# Mutations in a nanobody designed against the toxin YoeB

The starting design is a 125-residue nanobody that lies against toxin YoeB from Streptomyces coelicolor, using its framework as well as its three CDR loops. All structures and binding outcomes here are computed predictions, and none comes from an assay.

Target sequence: MRITFTSHGWEDYVHWAESDRKVTKRINRLIADIARDPFKGVGKPEPLKGDLSGYWSRRIDDTHRLVYKPTDDQLVIVQARYHY

Starting binder sequence: EVQLLESGGGEVQPGGSLRLSCAASGFTFSKSLMSWYRQAPGKQREWVSTILSSGKTYYAESVKGRFTISRDNAKNTLYLQMSSLRAEDTAVYYCAKYPSSSGITDPRSGANLYWGQGTLVTVKP

In silico complex, binder last:
């Protein structure tokens, strides 16, 4: 499965990679699990509502969410910091 | 051109059943990830169920055990069998197709789902 970051998603990922190794490891684990099964697994997968329909989230911690969009043949990471 | 046409909505008594259909065209249906969403009056559109090209199914907790998603790849048709209907199931139901990433050069192109026009399900009080 191809994993793609939007510009915003990549900025968030780089932020963590440069500032917090624990959070980076959590995000990496979440991404691996999403690639295995986008709809079930670690981090309480939740579908987003309204205008964000089609996006899903996994919990990084109380404050931060990993937001992604499954497609037929790739996974798009759009956000990895803060809440949506 | 992706086209999704829902049908089968109507009025039903609590505890009743309905089957929704979605006729699909303009894409390779058998390879597609398909979903049902719904929007109740005054609420945000929410996810109901997803079926993968493999036939694997997923359900929102609010409908698990009562709704069954299925597909007929020979007829390019997605179904939602609804049973044990409740007042809170009253909504416009939408067929949805996730975008294909094949040939995408910008990850944000096709960010939105492809939607049908919707079919109204009303569960009478």
């Amino acid at each position: 499965m191809r994993i793609t970051f939007t510009s915003h998603g990549w900025e968030d990922y780089v932020h963590w990679a440069e500032s917090d190794r624990k959070v980076t490891k959590r995000i990496n684990r979440l991404i691996a699990d999403i690639a295995r099964d986008p709809f079930k697994g670690v981090g309480k997968p939740e579908p987003l509502k309204g205008d964000l329909s089609g996006y899903w989230s996994r919990r990084i911690d109380d404050t931060h969410r990993l937001v992604y969009k499954p497609t037929d043949d790739q996974l798009v990471i759009v956000q990895a910091r803060y809440h949506y | 051109e992706v086209q999704l046409l829902e049908s089968g909505g109507g009025e039903v008594q609590p505890g009743g059943s309905l089957r929704l259909s979605c006729a699909a065209s303009g894409f390779t249906f058998s390879k597609s990830l398909m979903s049902w969403y719904r929007q109740a009056p005054g609420k945000q559109r929410e996810w109901v169920s997803t079926i993968l090209s493999s036939g694997k199914t997923y359900y929102a907790e609010s409908v698990k055990g009562r709704f069954t998603i299925s597909r007929d790849n020979a007829k390019n048709t997605l179904y939602l069998q609804m049973s044990s209907l409740r007042a809170e199931d009253t909504a416009v139901y939408y067929c949805a197709k996730y975008p294909s990433s094949s040939g995408i050069t910008d990850p944000r192109s096709g960010a939105n789902l492809y939607w049908g026009q919707g079919t109204l399900v009303t569960v009478k009080p």

Numbering is sequential along each chain and follows no antibody scheme. In the binder's framework, Tyr37 and Trp115 rest on target Ser53, and Trp47 on target Pro47 and Trp56. Binder Leu33, Thr50, Leu52 and Tyr58 gather around target Phe39, while binder Lys56 and Lys97 form salt bridges with target Asp37 and Asp72, respectively. CDR3 also covers target Ser53, Gly54 and much of the stretch from Lys69 to Gln74.

Each trial mutates the reference, meaning the best design so far, and is compared with it.

## Trial 1: S100H

If S100H is applied, predicted binding stays flat. Binder Ser100 only grazes target Asp72, whereas histidine lies against target Asp73 and hydrogen-bonds to it. Binder Leu33 and Thr50 lose contact with target Phe39, which may offset the gain. The reference is unchanged.

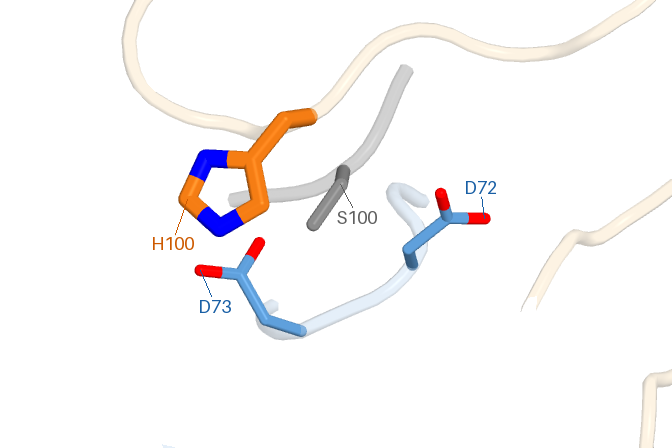
S100H, with the old side chain in gray, the new one in orange, and target Asp72 and Asp73 in blue. Here and below, any dashes link polar atoms that lie close in one sampled model; a bond that most other predictions lack is treated as absent in the text.

## Trial 2: Y98P and S100D

Y98P with S100D probably impairs binding, as modelled, and is discarded. Binder Tyr98 contacts target Gly54 and Pro70 and hydrogen-bonds to target Trp56. Proline hardly reaches the target, and binder Asp100 finds no stable partner. Losing the aromatic ring is a plausible cause, although the mutations are not separated.

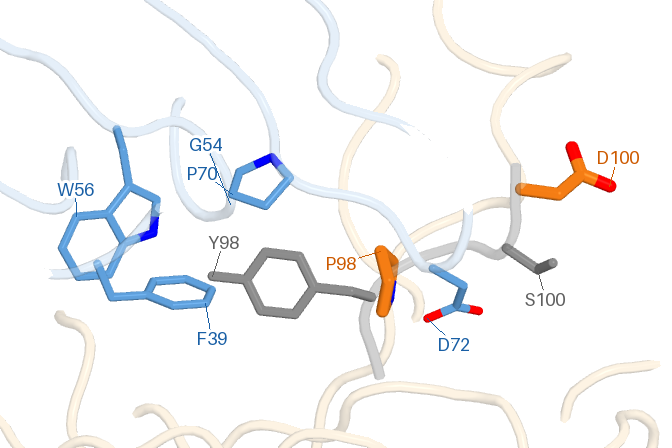
Y98P and S100D with target Phe39, Gly54, Trp56, Pro70 and Asp72.

## Trial 3: L113Y

The L113Y variant is predicted to bind worse and is dropped. Like leucine, tyrosine sits on target Ser53 and Gly54, and it adds contact with target Lys69 and a hydrogen bond to the Gly54 backbone. Binder Tyr98, however, loses its contact with that glycine, suggesting that the larger ring crowds the site.

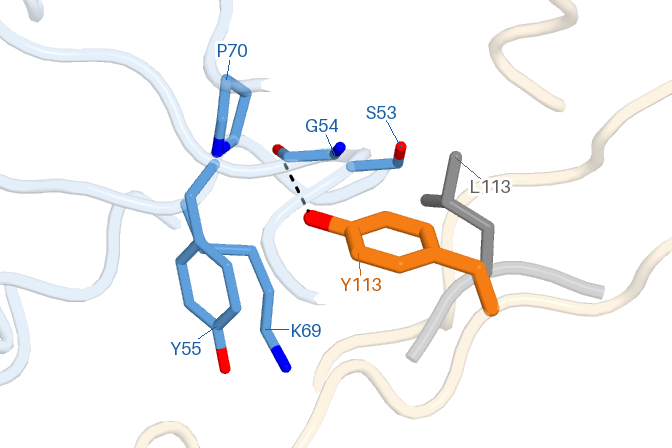
L113Y with target Ser53, Gly54, Tyr55, Lys69 and Pro70.

## Trial 4: I104S and G110L

With I104S and G110L, the binder is expected to bind much like the reference, which stands. Binder position 104 has no lasting contact either way. Leucine at 110 reaches target Val76 and makes a backbone hydrogen bond to target Lys69, which glycine only brushes. Meanwhile, binder Tyr98 loses its bond to target Trp56.

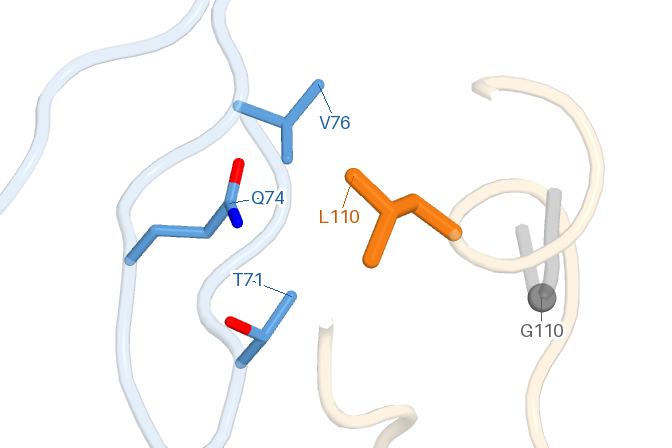
G110L with target Thr71, Gln74 and Val76.

## Trial 5: L33W and A111W

If L33W and A111W are introduced, computed binding holds level. Binder Trp33 stays on target Phe39 and extends to Pro38 and Thr71, while binder Trp111 spreads over target Lys69, Thr71, Gln74 and Val76. Loss of the salt bridge between binder Lys97 and target Asp72 may cancel the extra packing. Neither mutation is kept.

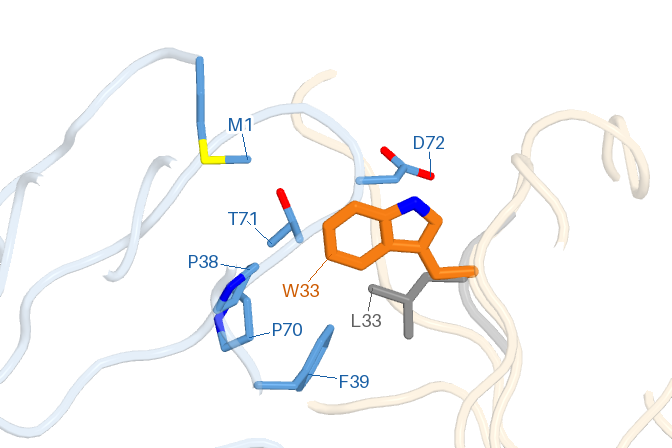
L33W with target Pro38, Phe39, Pro70, Thr71 and Asp72.

## Trial 6: L113T

L113T probably weakens binding, according to the prediction, and is set aside. Threonine hydrogen-bonds to target Lys69 but gives up leucine's seat on target Ser53 and Gly54. Taken with L113Y, this suggests that a medium-sized aliphatic side chain suits the spot better than one offering a hydrogen bond.

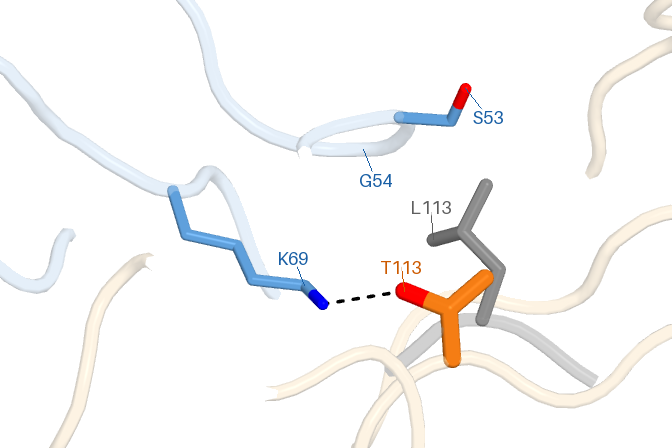
L113T with target Ser53, Gly54 and Lys69.

## Trial 7: N112G

The N112G variant shows no predicted gain or loss and is not retained. Binder Asn112 only skims target Asp51 and Lys69, and glycine still skims the latter, so the side chain appears to contribute little.

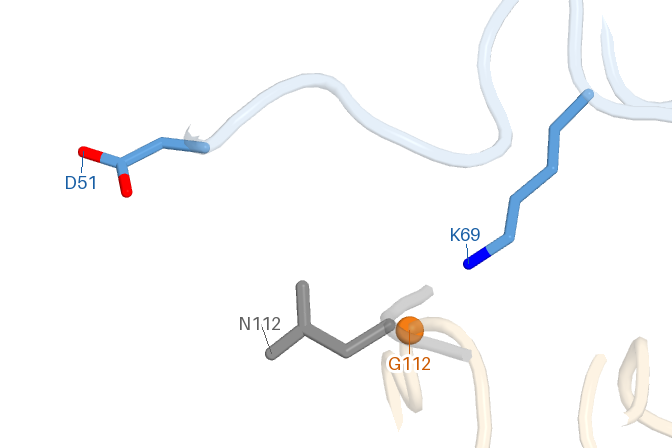
N112G with target Asp51 and Lys69.

## Trial 8: L52P and R108F

With L52P and R108F, the binder is predicted to hold the target more tightly, and this variant becomes the reference. Binder Arg108 lies against target Thr6, whereas phenylalanine settles on target Leu52 and Val78, a nonpolar surface suited to an aromatic ring. In the binder's CDR2, Pro52 gives up leucine's contact with target Phe39. The new hydrophobic packing may help, but neither mutation can be credited alone.

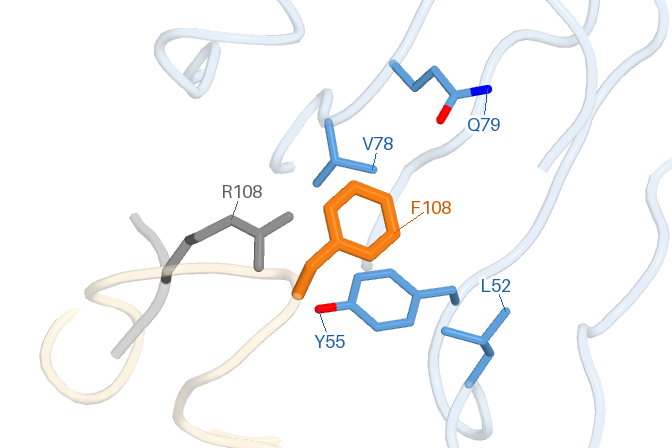
R108F with target Leu52, Tyr55, Val78 and Gln79, the old binder overlaid on the new pose.

## Trial 9: L33M and Y98S

If L33M and Y98S are applied, predicted binding falls slightly, so the reference stands. Methionine preserves leucine's contacts and adds target Pro70. Binder Ser98 hydrogen-bonds to that proline's backbone but lacks tyrosine's packing and its bond to target Trp56. As in trial 2, the missing ring is a likely but unisolated cause.

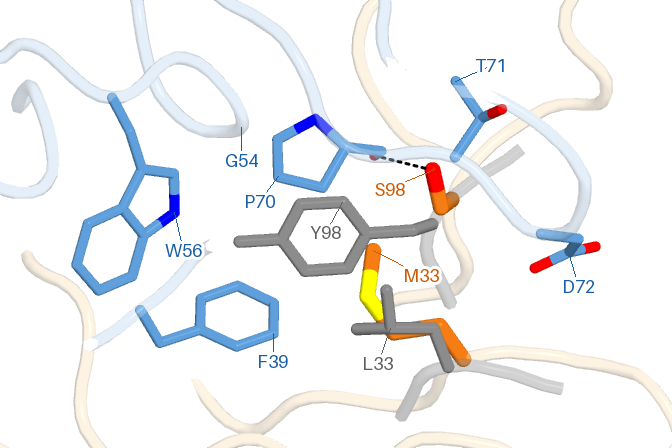
L33M and Y98S with target Phe39, Gly54, Trp56, Pro70 and Asp72.

## Trial 10: L33E and K56Y

L33E with K56Y probably impairs binding severely, as computed, and is rejected. The variant cannot be placed reliably on the target, so its contacts are unknown. In the reference geometry, glutamate would put a negative charge beside target Phe39 and Asp72, and tyrosine would remove the salt bridge to target Asp37. Either could contribute.

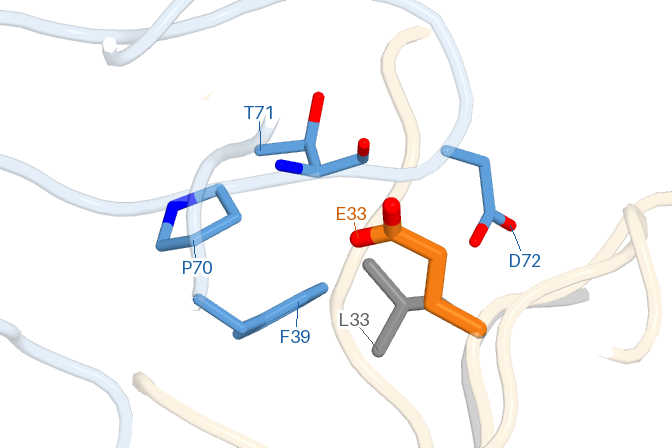
L33E with target Phe39, Pro70, Thr71 and Asp72.

## Trial 11: K56S and F108P

The K56S and F108P variant neither gains nor loses predicted affinity and is not adopted. Serine abandons the salt bridge to target Asp37, and proline the packing on target Leu52 and Val78. New contacts, including a hydrogen bond from binder Ser100 to target Asp72, may compensate. The result cautions against attributing trial 8 to phenylalanine alone.

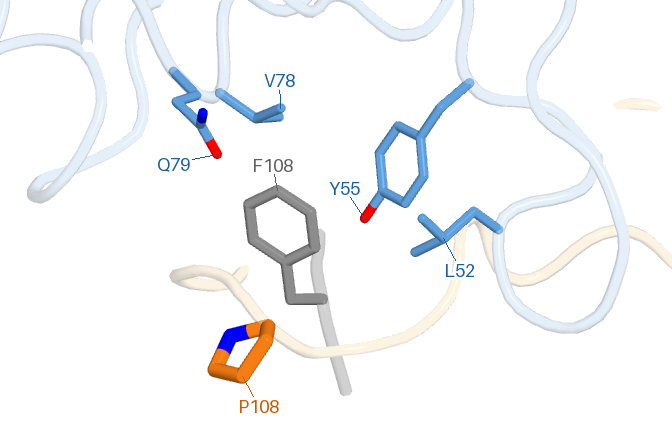
F108P with target Leu52, Tyr55, Val78 and Gln79.

## Trial 12: S109D

As for S109D, modelled binding matches the reference, which stays. Binder Ser109 has no persistent contact, while aspartate hydrogen-bonds to target Tyr55, touches target Val78 and forms a salt bridge with target Lys69. The salt bridge from binder Glu46 to target Lys49 disappears, among other contacts, possibly balancing these gains.

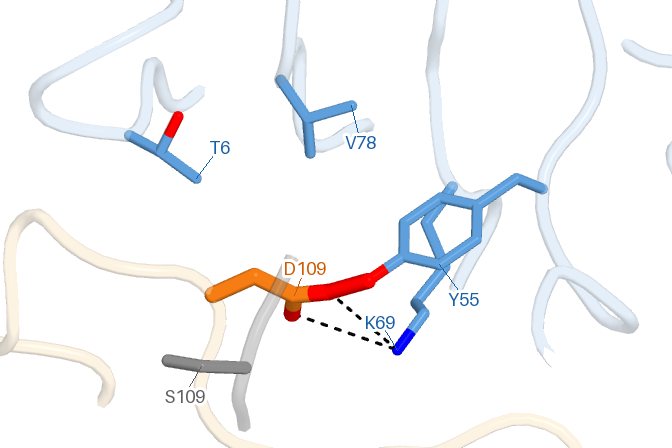
S109D with target Thr6, Tyr55, Lys69 and Val78, the old binder overlaid on the new pose.

## Trial 13: P99Q and F108L

If P99Q and F108L are made, binding is expected to stay about the same. Glutamine loses proline's backbone hydrogen bond with target Asp72. Binder Leu108 remains on target Leu52 and reaches target Tyr55 and Tyr84, so this patch seems to accept an aliphatic group too. Neither mutation is carried forward.

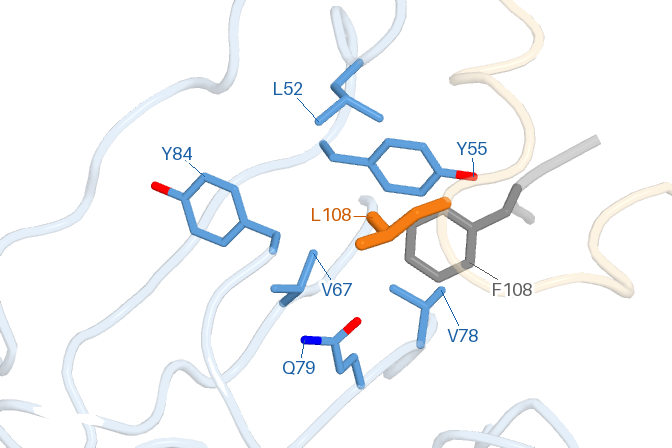
F108L with target Leu52, Tyr55, Val67, Val78, Gln79 and Tyr84.

## Trial 14: K56S and I104Y

K56S with I104Y probably makes no difference to computed binding and is not kept. Binder Ile104, which now rests on target Val76, gives way to a tyrosine lying against target Gln74. The salt bridge to target Asp37 is again lost without net cost, suggesting that it is dispensable.

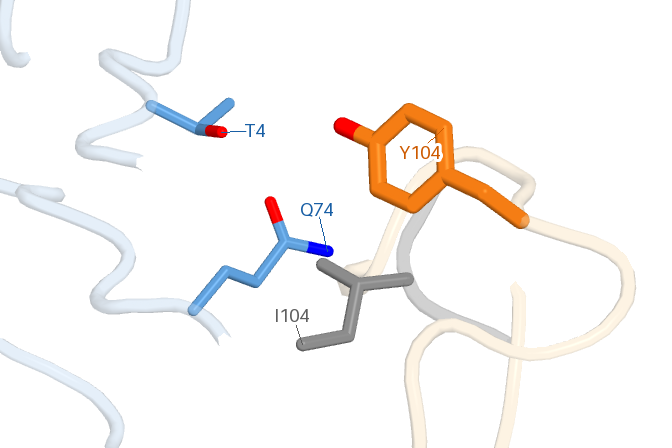
I104Y with target Thr4 and Gln74, the old binder overlaid on the new pose.

## Trial 15: I104P

The I104P variant is predicted to bind better and is kept as the reference. Proline leaves target Val76 and only grazes target Thr6 and Lys69, and binder Ser101 loses its hold on target Asp73 and Gln74. The contacts do not explain the gain. Proline restricts backbone motion and may favor a useful CDR3 shape.

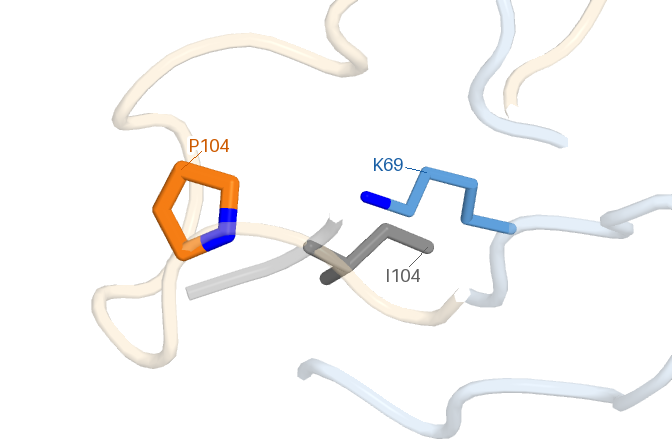
I104P with target Lys69, the old binder overlaid on the new pose.

## Trial 16: S109M

With S109M, predicted binding is about that of the reference, which remains in place. Binder Ser109 lightly brushes target Tyr55, and methionine makes no consistent contact, so its nonpolar bulk apparently goes unused.

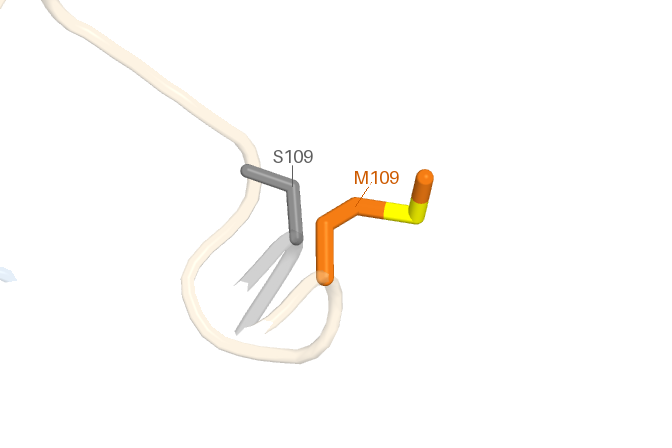
S109M, with no target residue close enough to draw.

## Trial 17: A111D

If A111D is applied, modelled binding stays flat, and the reference is retained. Binder Ala111 now lies against target Gly54 and Tyr55, whereas aspartate only skims target Asp51. New contacts from binder Ser102 to target Gln74 and from binder Phe108 to target Leu48 may make up the difference.

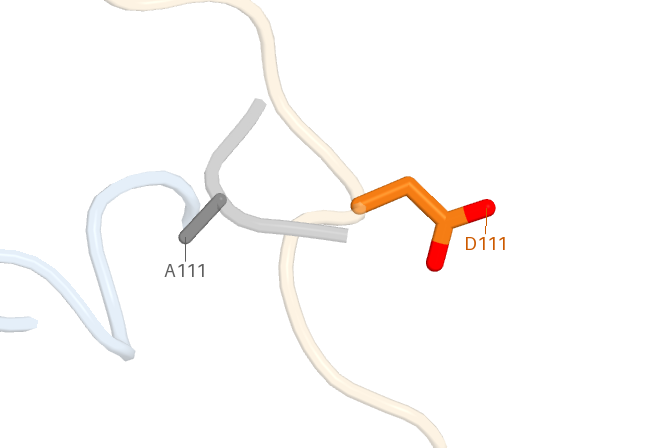
A111D, with the old binder overlaid on the new pose and no target residue close enough to draw.

## Trial 18: S102P

S102P probably improves binding, by prediction, and is carried forward. Binder Ser102 makes only glancing contacts, whereas proline nestles against target Gln74 and Val76 and forms a backbone hydrogen bond to target Lys69. Binder Ser100 and Ala111 also gain hydrogen bonds to target Asp72 and Lys69, respectively. The ring plausibly supplies nonpolar packing while steadying the loop.

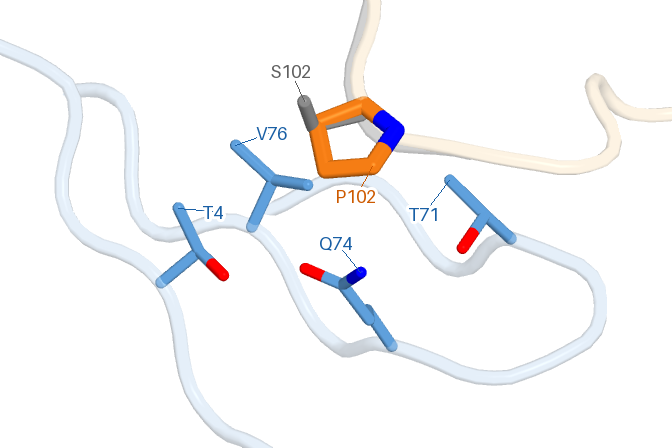
S102P with target Thr4, Thr71, Gln74 and Val76.

## The resulting design

The best design overall carries L52P, S102P, I104P and R108F. It is predicted to bind far better than the starting design, and its interface is modelled with confidence.

Final binder sequence: EVQLLESGGGEVQPGGSLRLSCAASGFTFSKSLMSWYRQAPGKQREWVSTIPSSGKTYYAESVKGRFTISRDNAKNTLYLQMSSLRAEDTAVYYCAKYPSSPGPTDPFSGANLYWGQGTLVTVKP

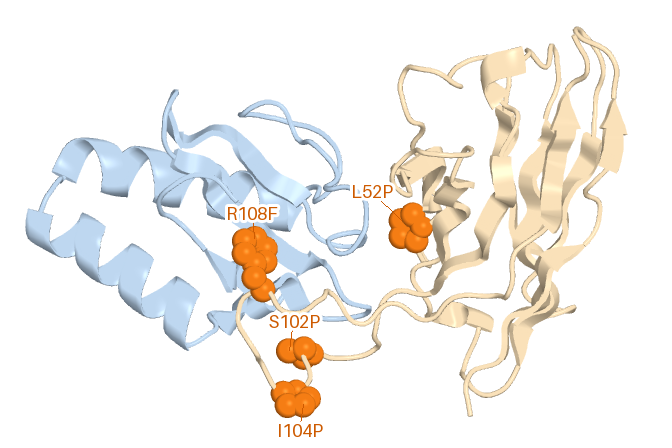
The whole final complex, with the target in pale blue, the binder in pale orange and side chains that differ from the start as orange spheres.

## What the predictions favor against YoeB

The predictions favor close packing around target Ser53 and Gly54. Binder position 113 does best with leucine, and position 98 appears to want tyrosine, although its replacements all come paired with another mutation. Binder Tyr37, Trp47, Tyr58 and Trp115 supply aromatic contacts, and binder Lys97 a positive partner for target Asp72, but none of these is varied. Binder position 33, beside target Phe39 and Asp72, seems best kept nonpolar.

In the binder's CDR3, prolines at 102 and 104 have the clearest support, since each improves predicted binding as a single mutation. A hydrophobic residue at 108 fits the patch around target Leu52, though its benefit is not separated from that of binder L52P, and a variant without it fares about as well.

The predictions argue against tyrosine or threonine at binder position 113, against removing the aromatic ring at 98, and most strongly against combining L33E with K56Y. Larger side chains and extra polar bonds often bring no predicted gain, apparently because contacts made in one place are offset by losses in another.